A glutamate juts from a helix near the end of the target, with an exposed alanine and leucine on the following turns, so that a negative charge lies beside a nonpolar patch. The target is a probable 8-oxo-dGTPase, a MutT-like member of the NUDIX hydrolase family from Bacteroidota, and the starting binder was a helical miniprotein of 81 residues. Every structure and binding effect described here was computed, and none was measured.

Target sequence: MPKQEISITTDAVIFSTLSNTDYVLLIQRKNDPFKDEWALPGGFLETDETFETGAKRELKEETGLDVKALKQIGVFGAIGRDPRGRTISIAFVGTISSTPKVEAADDAKNAKWWPLNNLPNLAFDHSEIIAKALKAL

Starting binder sequence: NLEEQVEKAWEIVEEFRKNGKTNPKKAAEEILDIFAGHLKGEKAKRFRLILQILLKQYLRNGTREDFIENAEKIIEFIEEQ

The predicted pose of the binder on its target:
């Protein structure tokens, strides 16, 4: 049997709760795959952190946003979801009561609050992750 | 019934993909009306958001089987509310 290599990533769905679930936080990808397309804040898990810690770290690194808590909403491991190789994403949801300023950094070239009724095309399977997060509210 | 709704909705997806119609928002709205045109209130708002998000993905790349599976799950969710 060949050696199995599976990477773990995290993704965070952050909704603004100011007037209903109106906005979601997205980043514009800097690199391939899906360069220049929009995605959830997230990235590869480091060996010394929990899933929630990793999700918060990536959120902060890519957008500058700090959140107190995230709720795990699912595991996304469909074959082929990531063209780079075999990845499994541990997905989280969080809500905040405003759309604070965000600043793209690290692996993101842009970060923006997008209205849920007019989302851009999304990288990977992130549209399914957002849909799952909406069901979990 | 659900089978008729799915068949009508998938015909819209196929027409969008094959005939070069360039307005995915209109196609998504037509599909939304098939599944949710009769729903009212806040439940309808959440259902419409979920379906709109998923349909943009399937208008581009999804299989018929993926479309059916997601539509069934979303309808079940709405009926439980």
């Amino acid at each position: 049997m060949p050696k199995q290599e599976i990477s773990i990533t995290t993704d965070a769905v952050i909704f603004s709760t100011l007037s209903n679930t109106d906005y979601v936080l997205l980043i514009q990808r800097k690199n391939d795959p899906f360069k220049d397309e929009w995605a959830l804040p997230g990235g590869f898990l480091e060996t010394d952190e929990t899933f929630e810690t990793g999700a918060k770290r990536e959120l902060k690194e890519e957008t500058g946003l700090d959140v107190k808590a995230l709720k795990q909403i699912g595991v996304f491991g469909a074959i082929g979801r990531d063209p780079r190789g075999r990845t499994i994403s541990i997905a989280f949801v969080g809500t905040i009561s405003s759309t604070p300023k965000v600043e793209a950094a690290d692996d993101a070239k842009n970060a923006k609050w997008w209205p849920l009724n007019n989302l851009p095309n999304l990288a990977f399977d992130h549209s399914e992750i957002i849909a799952k997060a909406l069901k979990a509210l | 019934n659900l089978e008729e709704q799915v068949e009508k909705a998938w015909e819209i997806v196929e027409e969008f993909r094959k005939n070069g119609k360039t307005n995915p928002k209109k196609a998504a709205e037509e599909i939304l009306d098939i599944f949710a045109g009769h729903l009212k209130g806040e439940k309808a708002k959440r259902f419409r958001l979920i379906l709109q998000i998923l349909l943009k993905q399937y208008l581009r790349n999804g299989t018929r089987e993926d479309f059916i599976e997601n539509a069934e799950k979303i309808i079940e969710f709405i009926e439980e509310q």

In each step, a script made substitutions in the template, meaning the best binder so far, and the variant was compared with it. The first template was the starting binder, which had no reliable modelled position on the target.

Adding Leu49Val+Gln52Met+Arg60Glu to the binder was predicted to make binding weaker. All three positions lay on the binder's third helix, where the substitutions shortened a nonpolar side chain, removed an amide and reversed a charge. Neither version docked convincingly, so there were no contacts to explain the difference, and the template was kept.

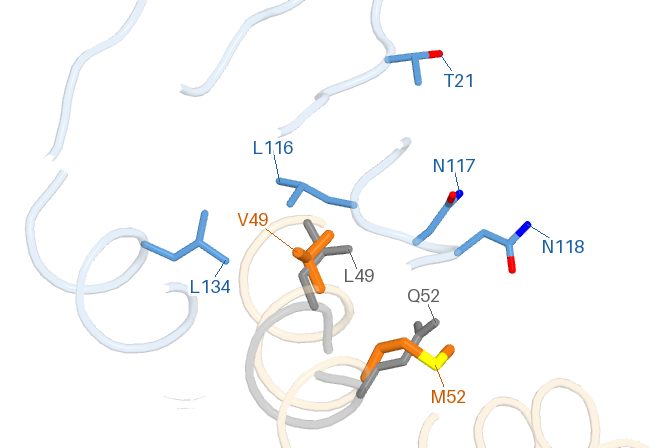
Leu49Val and Gln52Met near the target's Leu116, Asn117 and Leu134, with old side chains in gray, new ones in orange and target residues in blue. Here and below, any dashes link polar atoms that lie close in one sampled model; the discussion ignores those that don't recur across predictions.

The Arg46Tyr+Phe77Tyr variant was expected to lose affinity for the target. It replaced a flexible cation on the third helix with an aromatic ring and added a hydroxyl to a ring on the fourth. The placement of the binder remained uncertain, leaving the cause unclear, and the pair was discarded.

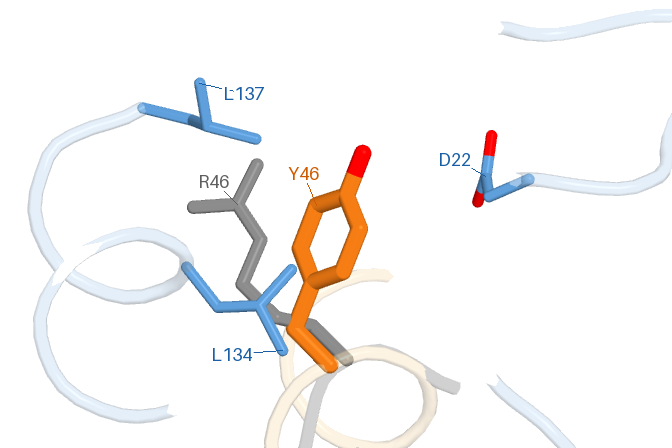
Arg46Tyr with the target's Asp22, Leu134 and Leu137.

Taken as a pair, Asn61Arg+Ile74Leu appeared to favor binding strongly in the model. The binder now adopted a well-defined position. Arg61, in the loop after its third helix, lay against the target's Phe34 and Phe124 and hydrogen-bonded to the backbone of Leu122 and Phe124. Arginine suits such a spot because it reaches farther than asparagine, can rest against aromatic rings and donates hydrogen bonds to backbone carbonyls. Leu74, on the fourth helix, only grazed the target's Lys135. The contacts suggested a larger role for Arg61, although this step did not separate the two. Both were carried forward in the new template.

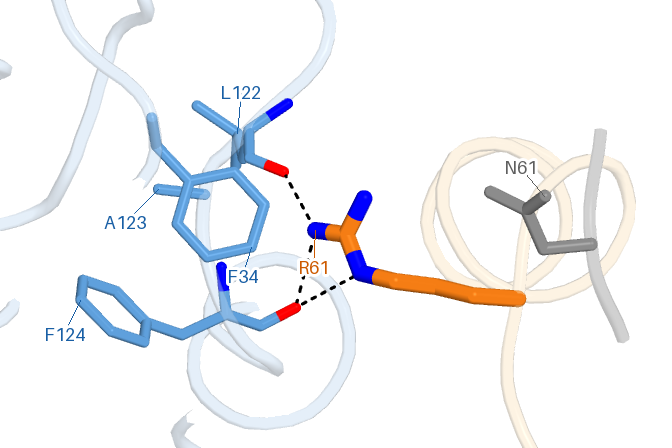
Asn61Arg with the target's Phe34, Leu122, Ala123 and Phe124.

With Gly37Asp+Phe77Trp added, predicted binding was about the same. Loop position 37 of the binder made no lasting contact as either residue, and Trp77 rested on the target's Lys135 as phenylalanine had. Either ring can cover the hydrocarbon stem of a lysine, which may explain the tolerance. Elsewhere, the binder's Leu49 gained contact with the target's Leu134, while its Asn70 lost a hydrogen bond to Glu128, the target's protruding glutamate. The template stayed as it was.

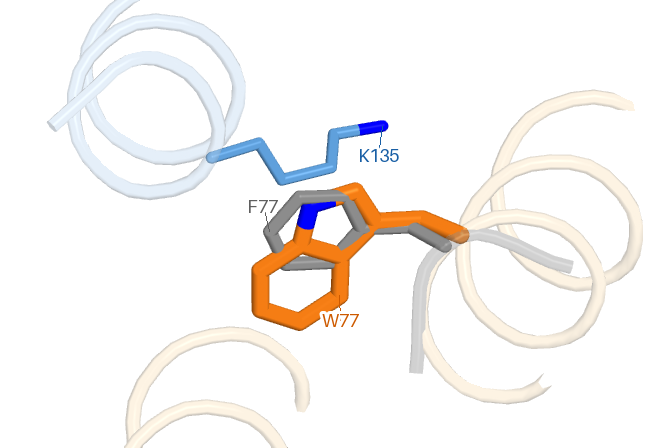
Phe77Trp beside the target's Lys135.

The Leu49Thr+Ile50Leu+Tyr58His variant was predicted to lose much of its affinity. In the template's third helix, Leu49 had leaned on the target's Leu116, Ile50 had covered Ala131 and Leu134, and Tyr58 had hydrogen-bonded to Glu128. The variant no longer docked reliably and was dropped. A smaller, more polar residue at 49 and a differently branched one at 50 may have spoiled the nonpolar fit, but the histidine could also have contributed.

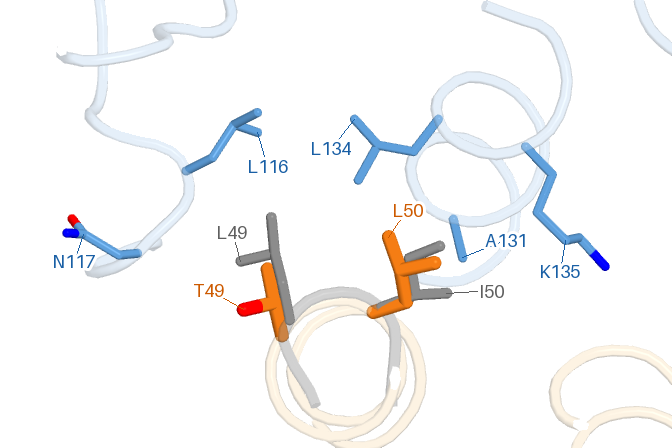
Ile50Leu and Leu49Thr, overlaid on the earlier design's pose, with the target's Leu116, Asn117, Ala131, Leu134 and Lys135.

Considered together, Ile50Thr+Phe77Tyr appeared to disfavor predicted binding heavily. The binder's Thr50 still touched the target's Ala131 but no longer reached Leu134, and its Arg46 lost a hydrogen bond to the backbone of that same leucine. Tyr77 preserved the contact with the target's Lys135. The visible damage thus centered on position 50, where threonine keeps the branching of isoleucine but offers less hydrocarbon and brings a hydroxyl to a greasy surface. Neither substitution was kept.

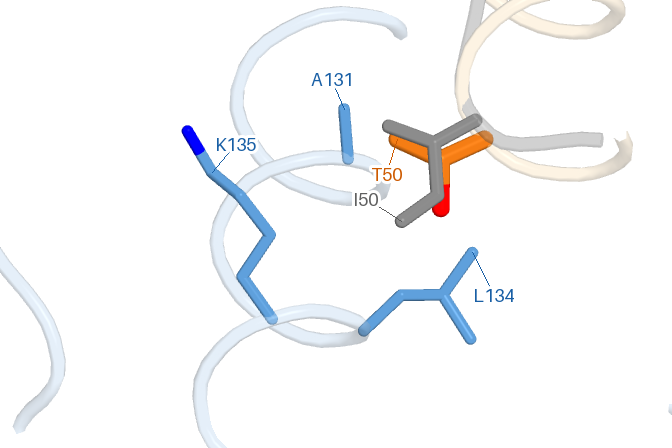
Ile50Thr with the target's Ala131, Leu134 and Lys135.

Introducing Leu49Pro+Ile53Val+Tyr58Lys was expected to make binding far weaker. The binder's Ile53 had nestled among the target's Leu119, Ser127 and Ile130, a space that valine would fill less completely. Proline at 49 would give up leucine's reach toward the target's Leu116 and probably distort the binder's helix, while lysine replaced the tyrosine that had bonded to Glu128. No dependable complex emerged to distinguish these possibilities, and the template stood.

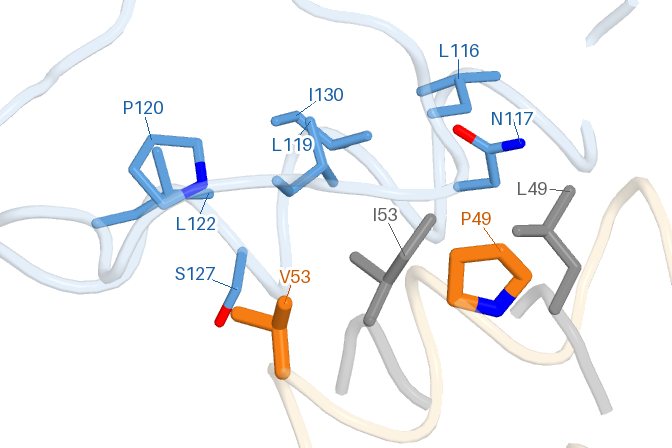
Ile53Val and Leu49Pro with the target's Leu116, Asn117, Leu119, Ser127 and Ile130.

The Leu54Arg+Lys56Tyr variant showed a steep fall in computed affinity. On the third helix, Leu54 had sat against the target's Glu128 and Ala131, and Lys56 had donated a hydrogen bond to the backbone of Leu119. The variant had no settled position and was rejected. An arginine near a glutamate might look attractive, but position 54 probably needed a compact nonpolar group, and tyrosine may have been too rigid to reproduce the lysine's bond.

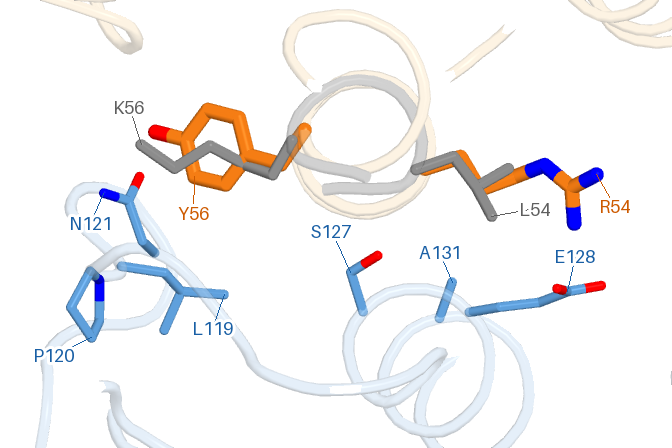
Lys56Tyr and Leu54Arg with the target's Leu119, Asn121, Ser127, Glu128 and Ala131.

In combination, Glu14Leu+Arg61Glu appeared to disfavor binding in the prediction. Position 14, on the binder's first helix, stayed clear of the target. Glu61 merely brushed the target's Phe124, having lost the contact with Phe34 and the backbone hydrogen bonds. A carboxylate cannot donate to carbonyl oxygens, which supported the inference that arginine mattered here. New contacts from the binder's Leu49 to the target's Leu134 and from Gln52 to the backbone of Asn117 did not compensate, and the template was retained.

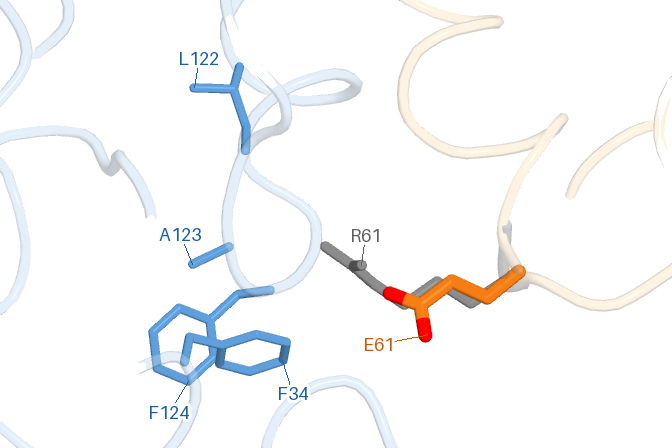
Arg61Glu with the target's Phe34, Leu122, Ala123 and Phe124.

Adding Arg46His+Lys73Val was predicted to weaken binding greatly. Arg46, on the third helix, had hydrogen-bonded to the backbone of the target's Leu134, whereas the shorter histidine made only glancing contact. Val73, on the fourth helix, sat more closely against the target's Lys135 than lysine had. The binder's Leu49 and Lys56 also picked up contacts, with the target's Leu134 and Asn121 respectively. The lost backbone bond was the most evident cost, and the added packing did not rescue the variant, which was set aside.

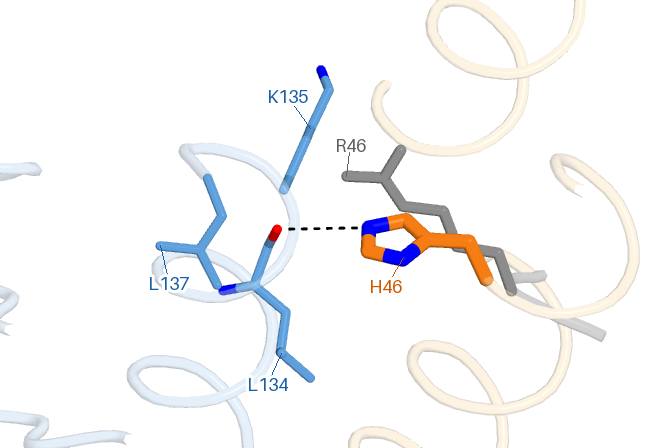
Arg46His with the target's Leu134, Lys135 and Leu137.

The Ile53Thr+Gln57Lys+Arg60His variant was expected to bind much less tightly. These substitutions ran along one face of the third helix. Ile53 had occupied the hollow by the target's Leu119 and Ile130, Gln57 had touched Asp125 and hydrogen-bonded to Glu128, and Arg60 had lain along Asn121 while bonding to the backbone of Leu122. With nonpolar bulk reduced and the polar partners altered at once, the model could not place the binder with confidence. No single cause could be assigned, and nothing was carried forward.

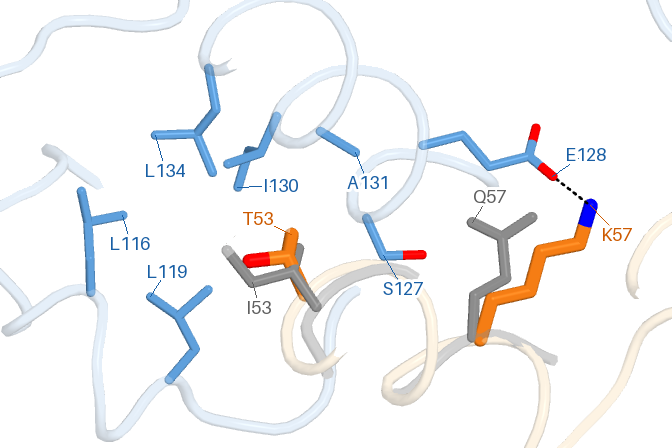
Ile53Thr and Gln57Lys with the target's Leu119, Ser127, Glu128 and Ile130.

Taken together, Lys73Gly+Leu74Met+Phe77Arg appeared to lower the modelled affinity. All three lay on the fourth helix, facing the target's Lys135. Gly73 lost the faint contact that lysine had made, Met74 packed more closely than leucine, and Arg77 barely reached the residue that phenylalanine had covered. Exchanging a ring for a positive charge beside a lysine was a plausible cost, as was putting flexible glycine in a helix. The template was unchanged.

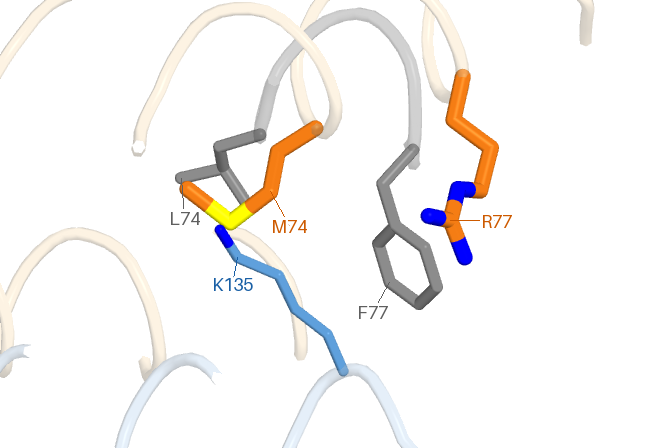
Phe77Arg and Leu74Met beside the target's Lys135.

Putting Ile53Tyr+Lys56His+Phe77Glu into the binder was predicted to make binding much weaker. The variant lacked a reliable docking position and was dropped. Tyrosine was probably too bulky for the space between the target's Leu119, Ser127 and Ile130, and histidine may have fallen short of the Leu119 backbone. Glutamate offered a charge complementary to the target's Lys135 but removed the ring that had lain on it. Smaller, more polar and larger replacements for the binder's Ile53 had now all accompanied large predicted losses, though always alongside other changes.

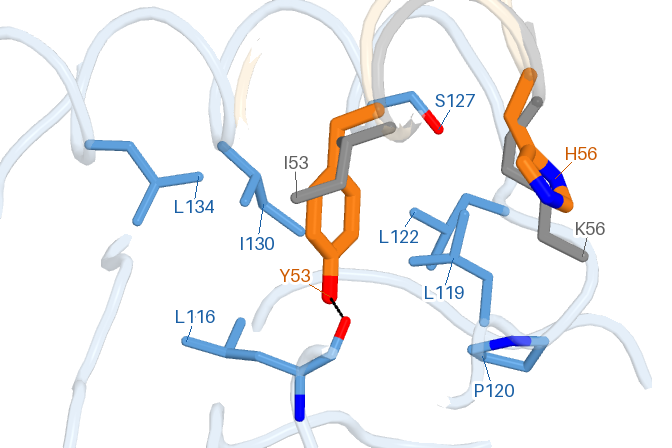
Ile53Tyr and Lys56His with the target's Leu119, Pro120, Ser127 and Ile130.

The Asp33Glu+Tyr58Phe+Asp66Arg variant was predicted to gain a great deal of affinity. Position 33, on the second helix, had no persistent contact before or after. On the fourth helix, Asp66 had only skimmed the target's Ala78, whereas Arg66 packed against Ala78 and Glu128 and formed a salt bridge with the glutamate. Phe58 gave up tyrosine's hydrogen bond to the target's Glu128 and rested against it instead. A plausible reading was that the charge reversal gave this glutamate a better partner, making the hydroxyl dispensable, although the substitutions were not tested apart.

Nearby, the binder's Gln52 gained a hydrogen bond to the backbone of the target's Asn117, Lys56 met Asn121 and Gln57 met Ser127, while Arg60 lost its bond to the Leu122 backbone. All three substitutions entered the new template.

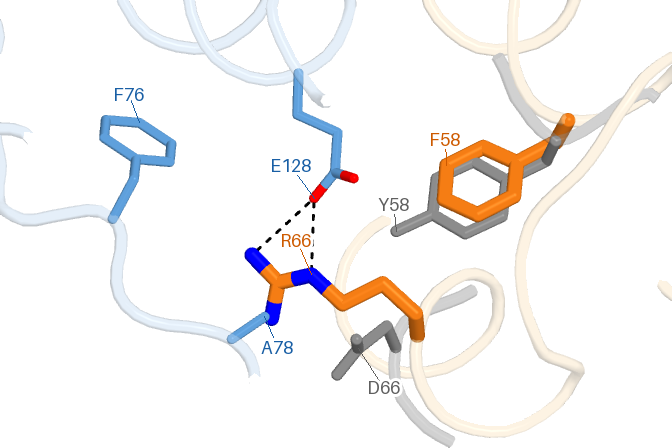
Asp66Arg and Tyr58Phe with the target's Phe76, Ala78 and Glu128.

As a pair, Leu54Trp+Lys73Glu appeared to disfavor binding in the model. Leucine had fitted against the target's Glu128 and Ala131, but the larger tryptophan only grazed these and Ser127. The binder's Ile50 lost contact with the target's Ala131 and Gln57 with Ser127, while Ile53 gained Leu116 and Lys56 gained Leu119. This pattern suggested that the bulky ring had nudged the third helix out of place. Glu73 stayed only loosely in touch with the target's Lys135, despite their opposite charges. The template was kept.

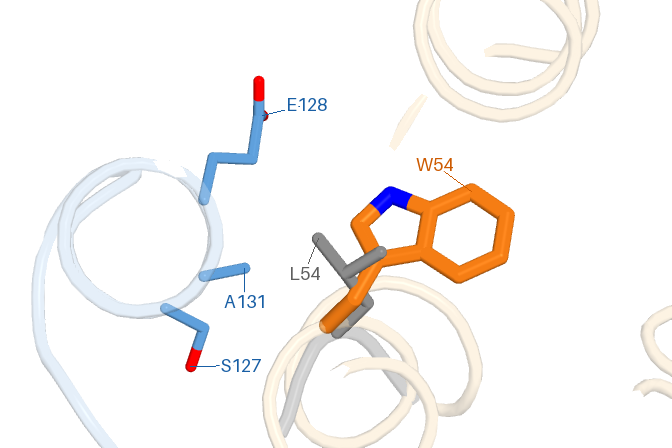
Leu54Trp with the target's Ser127, Glu128 and Ala131.

Adding Leu49Gln+Asn70Asp was expected to weaken binding severely. Leu49 had packed against the target's Leu116 and Asn117, but glutamine hydrogen-bonded to Asp22 instead. Asn70, on the fourth helix, had bonded to the target's Glu128, while aspartate made no stable contact, probably because the like charges repelled. The binder's Lys45 gained a salt bridge to the target's Asp22, and Arg46 traded its backbone bond to Leu134 for simple packing. Ile50 shifted from the target's Ala131 toward Lys135, and Ile53 lost Ile130. The new polar contacts seemed a poor exchange for the nonpolar fit, and the variant was discarded.

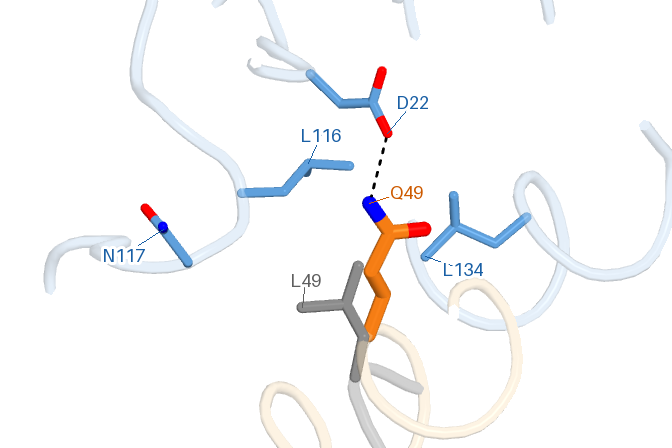
Leu49Gln with the target's Asp22, Leu116, Asn117 and Leu134.

The best design overall therefore carried Asp33Glu+Tyr58Phe+Asn61Arg+Asp66Arg+Ile74Leu. It had a confidently modelled interface and was predicted to bind far better than the starting binder.

Final binder sequence: NLEEQVEKAWEIVEEFRKNGKTNPKKAAEEILEIFAGHLKGEKAKRFRLILQILLKQFLRRGTRERFIENAEKLIEFIEEQ

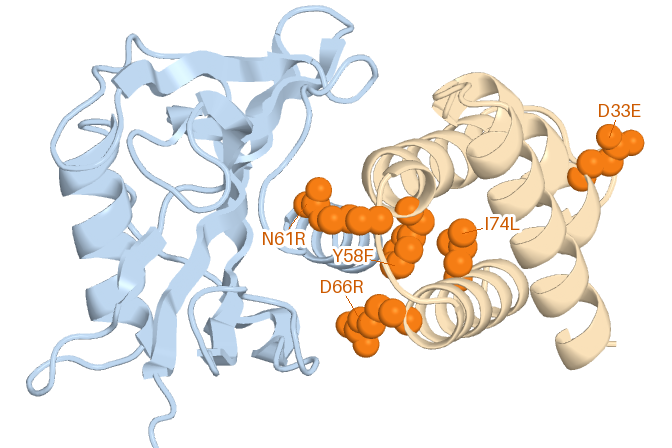
The whole final complex, with the target in pale blue, the binder in pale orange and the side chains that differ from the start as orange spheres.

For this target, the predictions favored a binder helix with a closely fitted aliphatic face: Leu49 on the target's Leu116 and Asn117, Ile50 on Ala131 and Leu134, Ile53 among Leu119, Ser127 and Ile130, and Leu54 on Glu128 and Ala131. Around the target's Glu128 they favored a positive charge from the binder's Arg66, neutral amides from Gln57 and Asn70, and a ring from Phe58. At the edges, long hydrogen-bond donors reached the target's backbone, with Arg46 at Leu134, Gln52 at Asn117, Lys56 at Leu119, and Arg61 at Leu122 and Phe124, where it also lay against Phe34. The binder's Arg60 formed a salt bridge with the target's Glu37, and an aromatic residue at 77, either phenylalanine or tryptophan, covered Lys135.

Because the substitutions came in groups, the warnings applied more firmly to patterns than to single residues. The predictions argued against shrinking, enlarging or adding polarity to the aliphatic face, against shortening the donors that reached the target's backbone, and against acidic residues at binder positions 61, 66 and 70.